Interviewer: The target is replication protein RepA from Escherichia coli: MDMRVLRLIKRSPMALDIYCWATYRVSYLKRGTIIPWLGLMEQMGSNYSDVRDFRRRFNDGLEKVQRAWPGLDATPTDKGLLIKPGAPQVPRRKKYRTEGY

The starting nanobody, numbered sequentially like the target, is: QVQLQESGGGLVQPGGSLTLSCAASGYTGSIQLMGWFRQAPGKENEGVAAILIRTGMKTYADSVKGRFTISRDNAKDTVYLRMNSLKPEDTAIYYCASLSLIESLGVLVWYWGQGTQVTVSS

This is the structural model for those sequences.
């Protein structure tokens, strides 16, 4: 990841949250799915009372995430966020190349 | 540097319950997300449940929603997975994982526990 883009993401709490969530969520997607905006707001936007405000903030954050992760196949729609499988963000078991295998 | 230690696996009958724990140690302030993956024999690793550290937001795989609950004890850097109404298809090795921000390297890195076996059979 570009160091400048990571700095942009971490200065935006919403963008960092989306990045971390999407990294996990994509790891088990088998097919494209639409996550309703109300469902996303319930999970990510506990301080929002208006889904239109949440959706706007989410979309701003998602734009930052996709600059860092162009392969993230996530598209806002009127019904919700359409997120599709992509190249797997397969979790690494080791931080350094030190291994116990 | 984050180390993760799972516990709580075992053998249980269908309909039974188990609670898994995952204790984090090391540089736990870097952790952005903690969660659980599972892998059954002959199957791909799949996400089960995760919690975002900053907001407490929880996410669940569809196959476990309503039956499993993830929770976090901030004071102990520990997450729990309470598994109710267990089914044979929940049989798998369950891995705790954390996604940590390494600011000096500008990356997000996954750390993994060793895994704990959950077996659901009569």
């Amino acid at each position: 990841m570009d160091m400048r883009v990571l700095r942009l993401i971490k200065r935006s709490p919403m963008a960092l949250d989306i990045y971390c969530w999407a990294t996990y969520r994509v790891s088990y997607l088998k097919r494209g799915t639409i996550i309703p905006w109300l469902g996303l707001m319930e999970q990510m936007g506990s301080n929002y009372s208006d889904v239109r405000d949440f959706r706007r903030r989410f979309n701003d954050g998602l734009e930052k995430v996709q600059r860092a992760w162009p392969g993230l196949d996530a598209t806002p729609t009127d019904k919700g966020l359409l997120i599709k499988p992509g190249a797997p963000q397969v979790p690494r078991r080791k931080k350094y190349r030190t291994e116990g295998y | 540097q984050v180390q993760l230690q799972e516990s709580g696996g075992g053998l249980v009958q269908p309909g039974g319950s188990l609670t898994l724990s995952c204790a984090a140690s090391g540089y736990t302030g870097s952790i952005q997300l903690m969660g659980w993956f599972r892998q059954a024999p002959g199957k791909e690793n799949e996400g089960v449940a995760a919690i975002l550290i900053r907001t407490g937001m929880k996410t669940y795989a569809d196959s476990v929603k309503g039956r499993f609950t993830i929770s976090r004890d901030n004071a102990k850097d520990t997450v729990y997975l309470r598994m109710n109404s267990l089914k044979p298809e929940d049989t798998a090795i369950y891995y705790c994982a954390s996604l940590s921000l390494i600011e000096s390297l500008g990356v997000l890195v996954w750390y993994w526990g060793q895994g704990t076996q959950v077996t659901v059979s009569s």

Designer: All structures and binding outcomes here are computed predictions, with no affinity measurements behind them.

Interviewer: The first variant combines L52A and I102L. In the binder's CDR2, L52 rests against target D17, while I102 in CDR3 has no lasting contact. What happens?

Designer: The pair is predicted to bind worse, and the start remains the running best. The binder cannot be placed reliably, so neither substitution can be singled out.

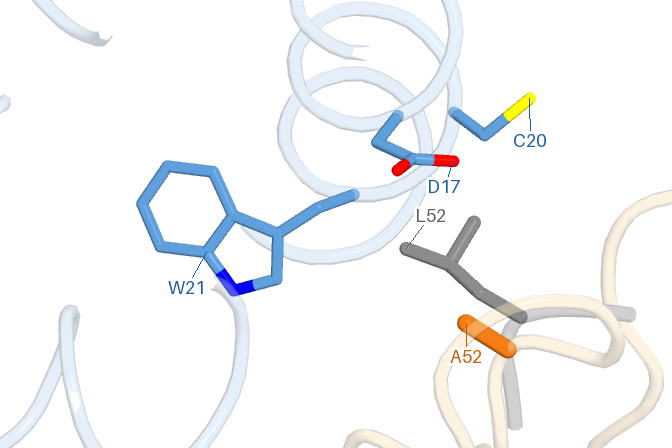
L52A near target D17, C20 and W21, with the old side chain gray, the new one orange and target residues blue. Dashes in these pictures mark polar contacts in a single prediction; only those that persist from model to model count as bonds in the text.

Interviewer: What about L52S with L33V, where CDR1's L33 lies against target Y24?

Designer: This is expected to reduce affinity, again leaving the binding position uncertain. Both pairs shorten binder L52, which may matter, though each includes another substitution.

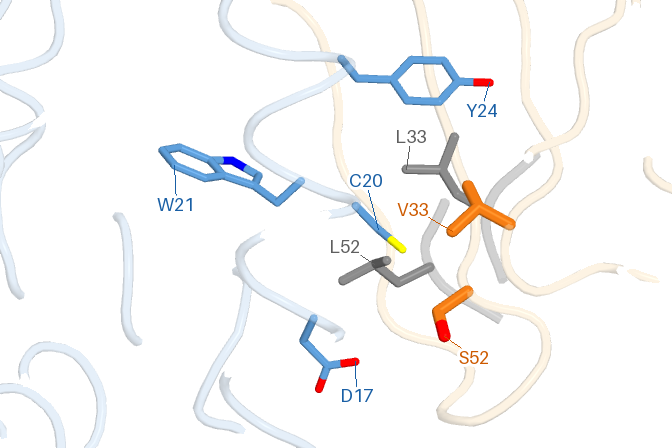
L33V and L52S near target D17, C20, W21 and Y24.

Interviewer: G106 in CDR3 only grazes target M3 and L6. How does G106V fare?

Designer: It is predicted to bind better and becomes the running best. Valine meets target M3, L6 and R7, probably covering nonpolar surface that glycine left exposed.

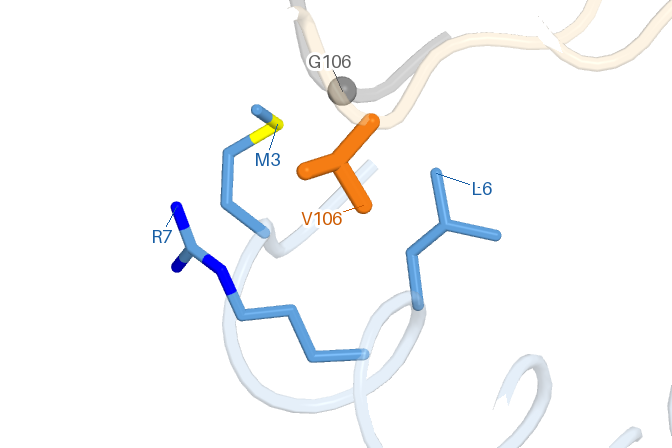
G106V with target M3, L6 and R7.

Interviewer: And V106L, replacing that valine against target M3, L6 and R7?

Designer: Leucine is expected to enhance affinity and is carried forward. It touches target M3, R7 and K10, perhaps reaching the hydrocarbon stems of the charged residues.

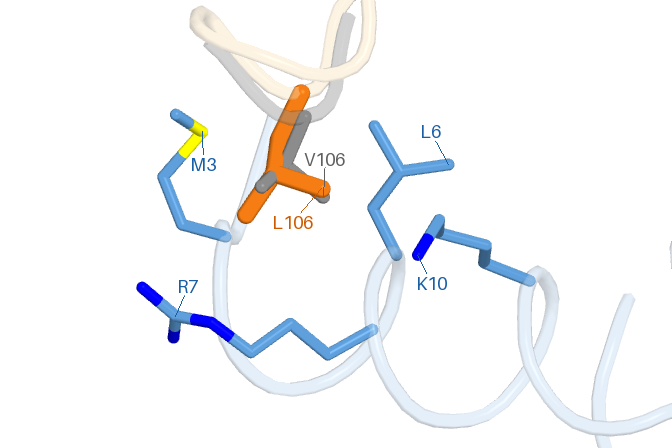
V106L with target M3, L6, R7 and K10.

Interviewer: Next come V107Y and W110Q in CDR3. V107 skims target L6 and Y101. W110 contacts target T23, Y24, V90 and R92, and hydrogen-bonds to the backbone of V90 and P91.

Designer: This variant is expected to be a much weaker binder and is dropped. The tyrosine just brushes target P91, and the glutamine R92 and R93. Losing tryptophan's broad ring is the likely cost, though it is not tested alone.

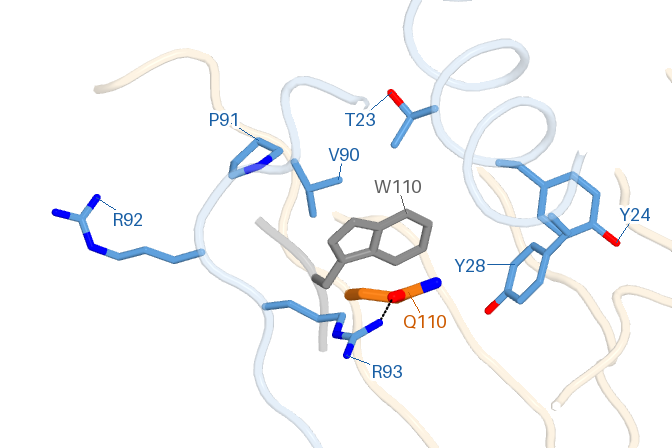
W110Q with target T23, Y24, Y28 and V90 through R93.

Interviewer: How about A50D with L99F? CDR2's A50 sits against target Y24, and CDR3's L99 against C20 and T23.

Designer: Together they are predicted to be strongly deleterious, so neither stays. The aspartate adds a hydrogen bond to target Y28 and the phenylalanine reaches Y19, but binder V48 loses its backbone hydrogen bond to target Y24. Burying a charge or crowding the site could be responsible.

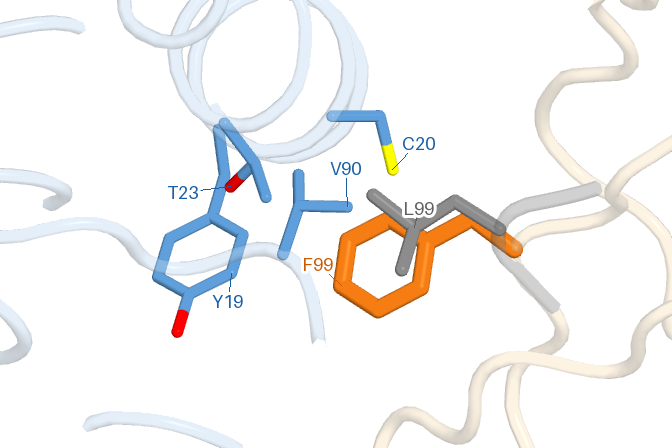
L99F with target Y19, C20, T23 and V90.

Interviewer: In the running best, L52 touches target D17 and W21. What does L52F do?

Designer: It is predicted to bind far worse, with no dependable placement, and is discarded. Considering the alanine and serine variants too, I infer that this site suits leucine's size and shape.

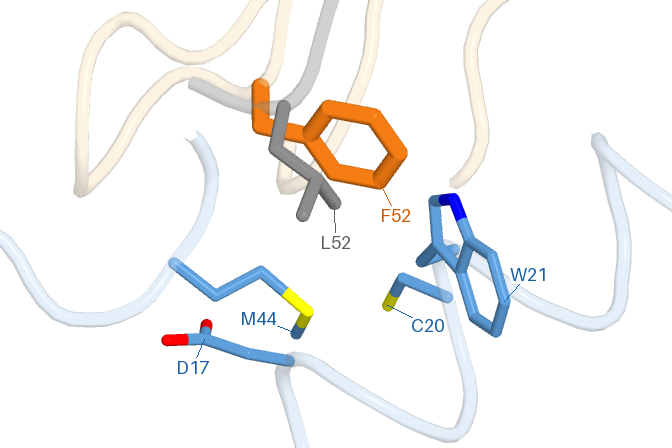
L52F near target D17, C20, W21 and M44.

Interviewer: T55 in CDR2 leans on target M44. And T55I?

Designer: That is predicted to be beneficial, giving a new running best. Isoleucine keeps the M44 contact, and a fully nonpolar side chain plausibly suits methionine better. Elsewhere, binder Y60 gains a backbone hydrogen bond to target Y28, while binder W110 loses contact with target Y24 and V90.

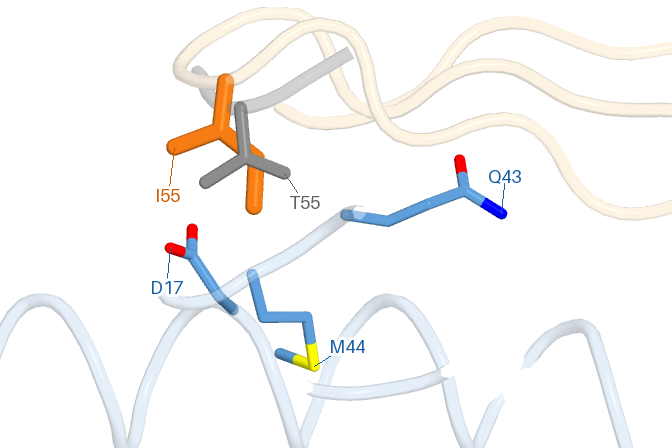
T55I with target D17, Q43 and M44.

Interviewer: Now A50Y with L105K. A50 adjoins target Y24, and CDR3's L105 lightly touches target M3.

Designer: The combination is expected to reduce affinity sharply and is set aside. No trustworthy complex emerges. Tyrosine may be too large there, but the lysine could also contribute.

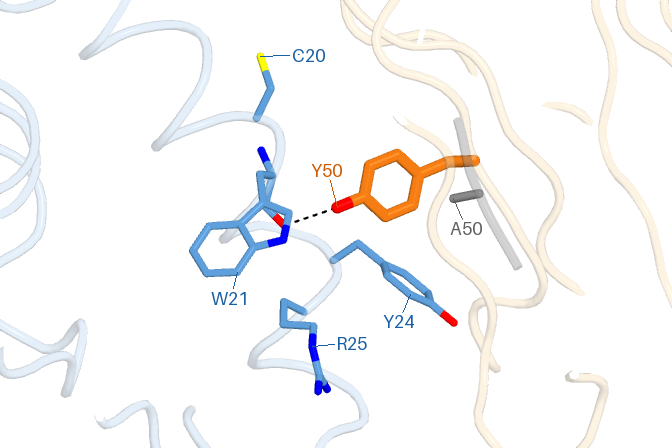
A50Y near target C20, W21, Y24 and R25.

Interviewer: What of L106G with L108F in CDR3? L106 currently contacts target M3, L6 and R7, and L108 meets Y19, C20 and V90.

Designer: This is expected to be a stronger binder, and both substitutions are kept. Glycine only skims target M1, M3 and L6, while phenylalanine retains leucine's partners and adds M1 and L16. Binder W110 also regains target Y24 and V90. The ring may fill this hydrophobic patch better, though the two effects are not separated.

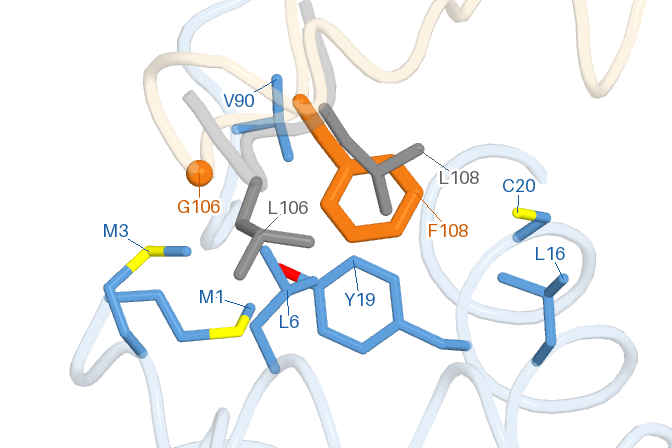
L108F and L106G with target M1, M3, L6, L16, Y19, C20 and V90.

Interviewer: Binder I55 now lies against target D17 and M44. What follows from I55H?

Designer: Histidine is predicted to be harmful, so isoleucine stays. It hydrogen-bonds to target D17 but leaves M44, and binder R54 loses target P13. As with threonine, a more polar side chain seems less suitable here.

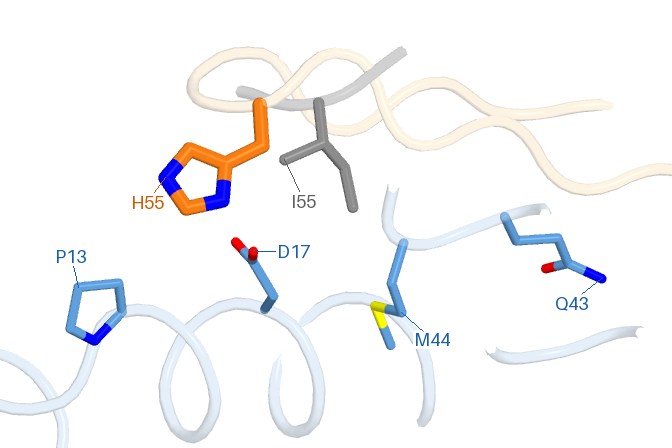
I55H with target P13, D17, Q43 and M44.

Interviewer: And F108V, where the binder's ring spans target M1, L16, Y19, C20 and V90?

Designer: A large drop in affinity is predicted, so phenylalanine remains. Valine keeps only target Y19 and V90, apparently too short to fill the patch.

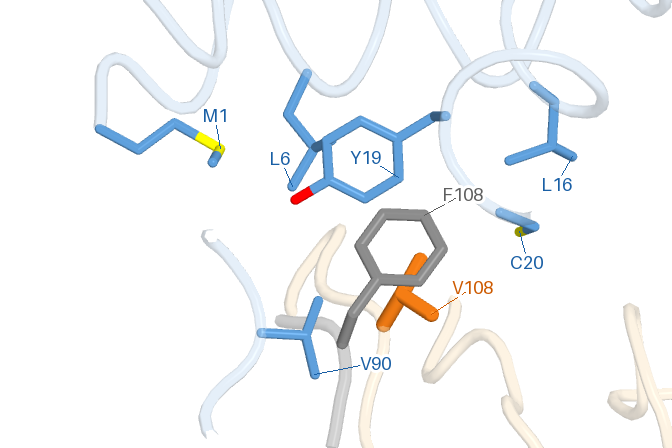
F108V with target M1, L6, L16, Y19, C20 and V90.

Interviewer: CDR3's E103 forms a salt bridge with target K10. How does E103S compare?

Designer: It is predicted to be neutral, leaving the running best unchanged. Serine hydrogen-bonds to K10, which suggests that a polar partner suffices without the charge.

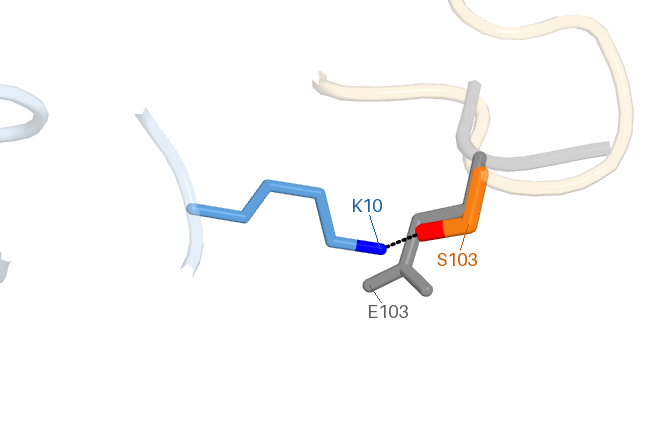
E103S with target K10.

Interviewer: Binder G106 sits loosely beside target M1, M3 and L6. What about G106F?

Designer: Affinity is expected to stay about the same, and glycine is retained. Phenylalanine contacts target M3 and L6, with a hydrogen bond between its backbone and that of M1. Bulk here was favored earlier, so perhaps it matters less once binder F108 is present.

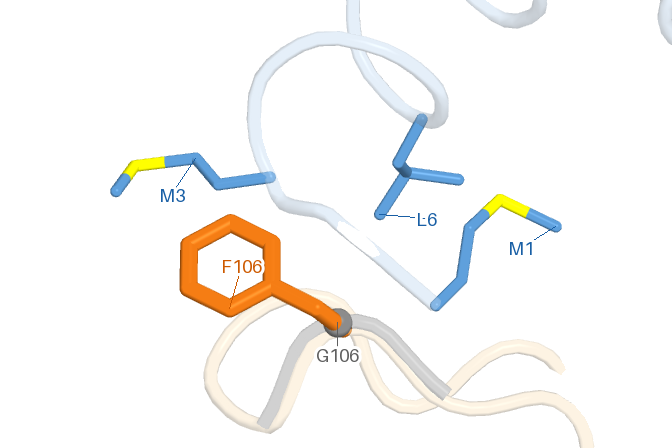
G106F with target M1, M3 and L6.

Interviewer: What happens with A50W, by itself, where the binder's alanine meets target Y24?

Designer: It is predicted to bind much worse and is not kept. Tryptophan touches target Y24 and R25, but binder F37, K58 and F108 lose their links to target R92, Q43 and C20, respectively. Every variant enlarging this alanine fares poorly, suggesting there is little room.

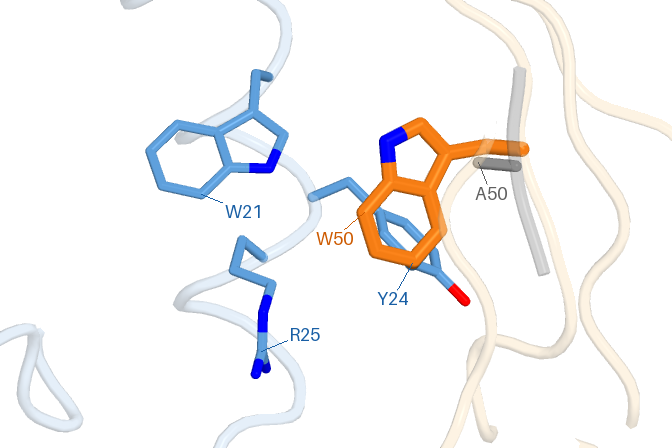
A50W with target W21, Y24 and R25.

Interviewer: L101 in CDR3 rests on target L6 and K10. And L101V?

Designer: That is predicted to be very harmful, so leucine stays. Valine keeps K10 but misses L6, while binder F108 loses target V90 and binder W110 loses target Y24. Leucine's reach may help seat the whole loop.

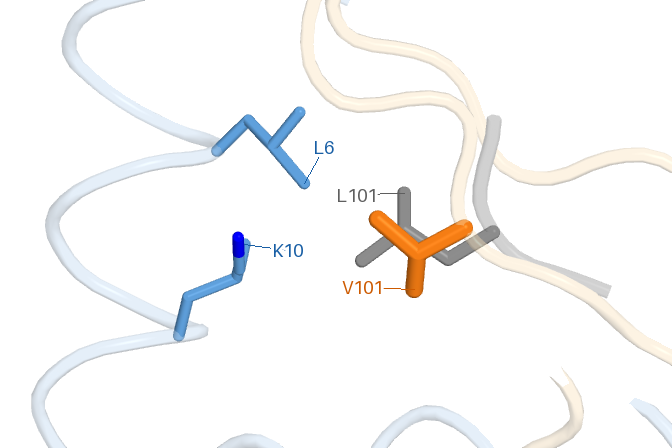
L101V with target L6 and K10.

Interviewer: Which design comes out best overall?

Designer: The one carrying T55I and L108F, with position 106 back at glycine. It is predicted to bind far better than the start, with a confidently modelled interface. Its sequence is: QVQLQESGGGLVQPGGSLTLSCAASGYTGSIQLMGWFRQAPGKENEGVAAILIRIGMKTYADSVKGRFTISRDNAKDTVYLRMNSLKPEDTAIYYCASLSLIESLGVFVWYWGQGTQVTVSS

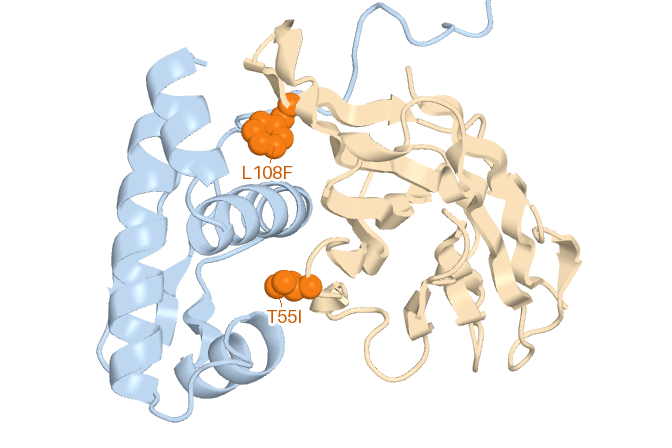
The final complex, with the target pale blue, the binder pale orange and side chains differing from the start as orange spheres.

Interviewer: What does this target want from a binder?

Designer: The predictions favor closely fitted nonpolar side chains along the target helix bearing L16, Y19, C20 and Y24, and on the surfaces beside it. In CDR3, that means phenylalanine at 108 for the patch around target L16 and Y19, leucine at 101 reaching target L6, and probably tryptophan at 110 bridging target Y24 and the V90 loop. In CDR2, they favor a small alanine at 50 beside target Y24, leucine at 52 by target D17, and isoleucine at 55 against target M44.

Binder position 103 accepts glutamate or serine opposite target K10, and 106 accepts glycine or phenylalanine once F108 is in place. The predictions argue against enlarging 50, resizing 52, making 55 polar, or shortening 101 or 108. An added hydrogen bond or contact is not expected to help if it displaces the surrounding fit.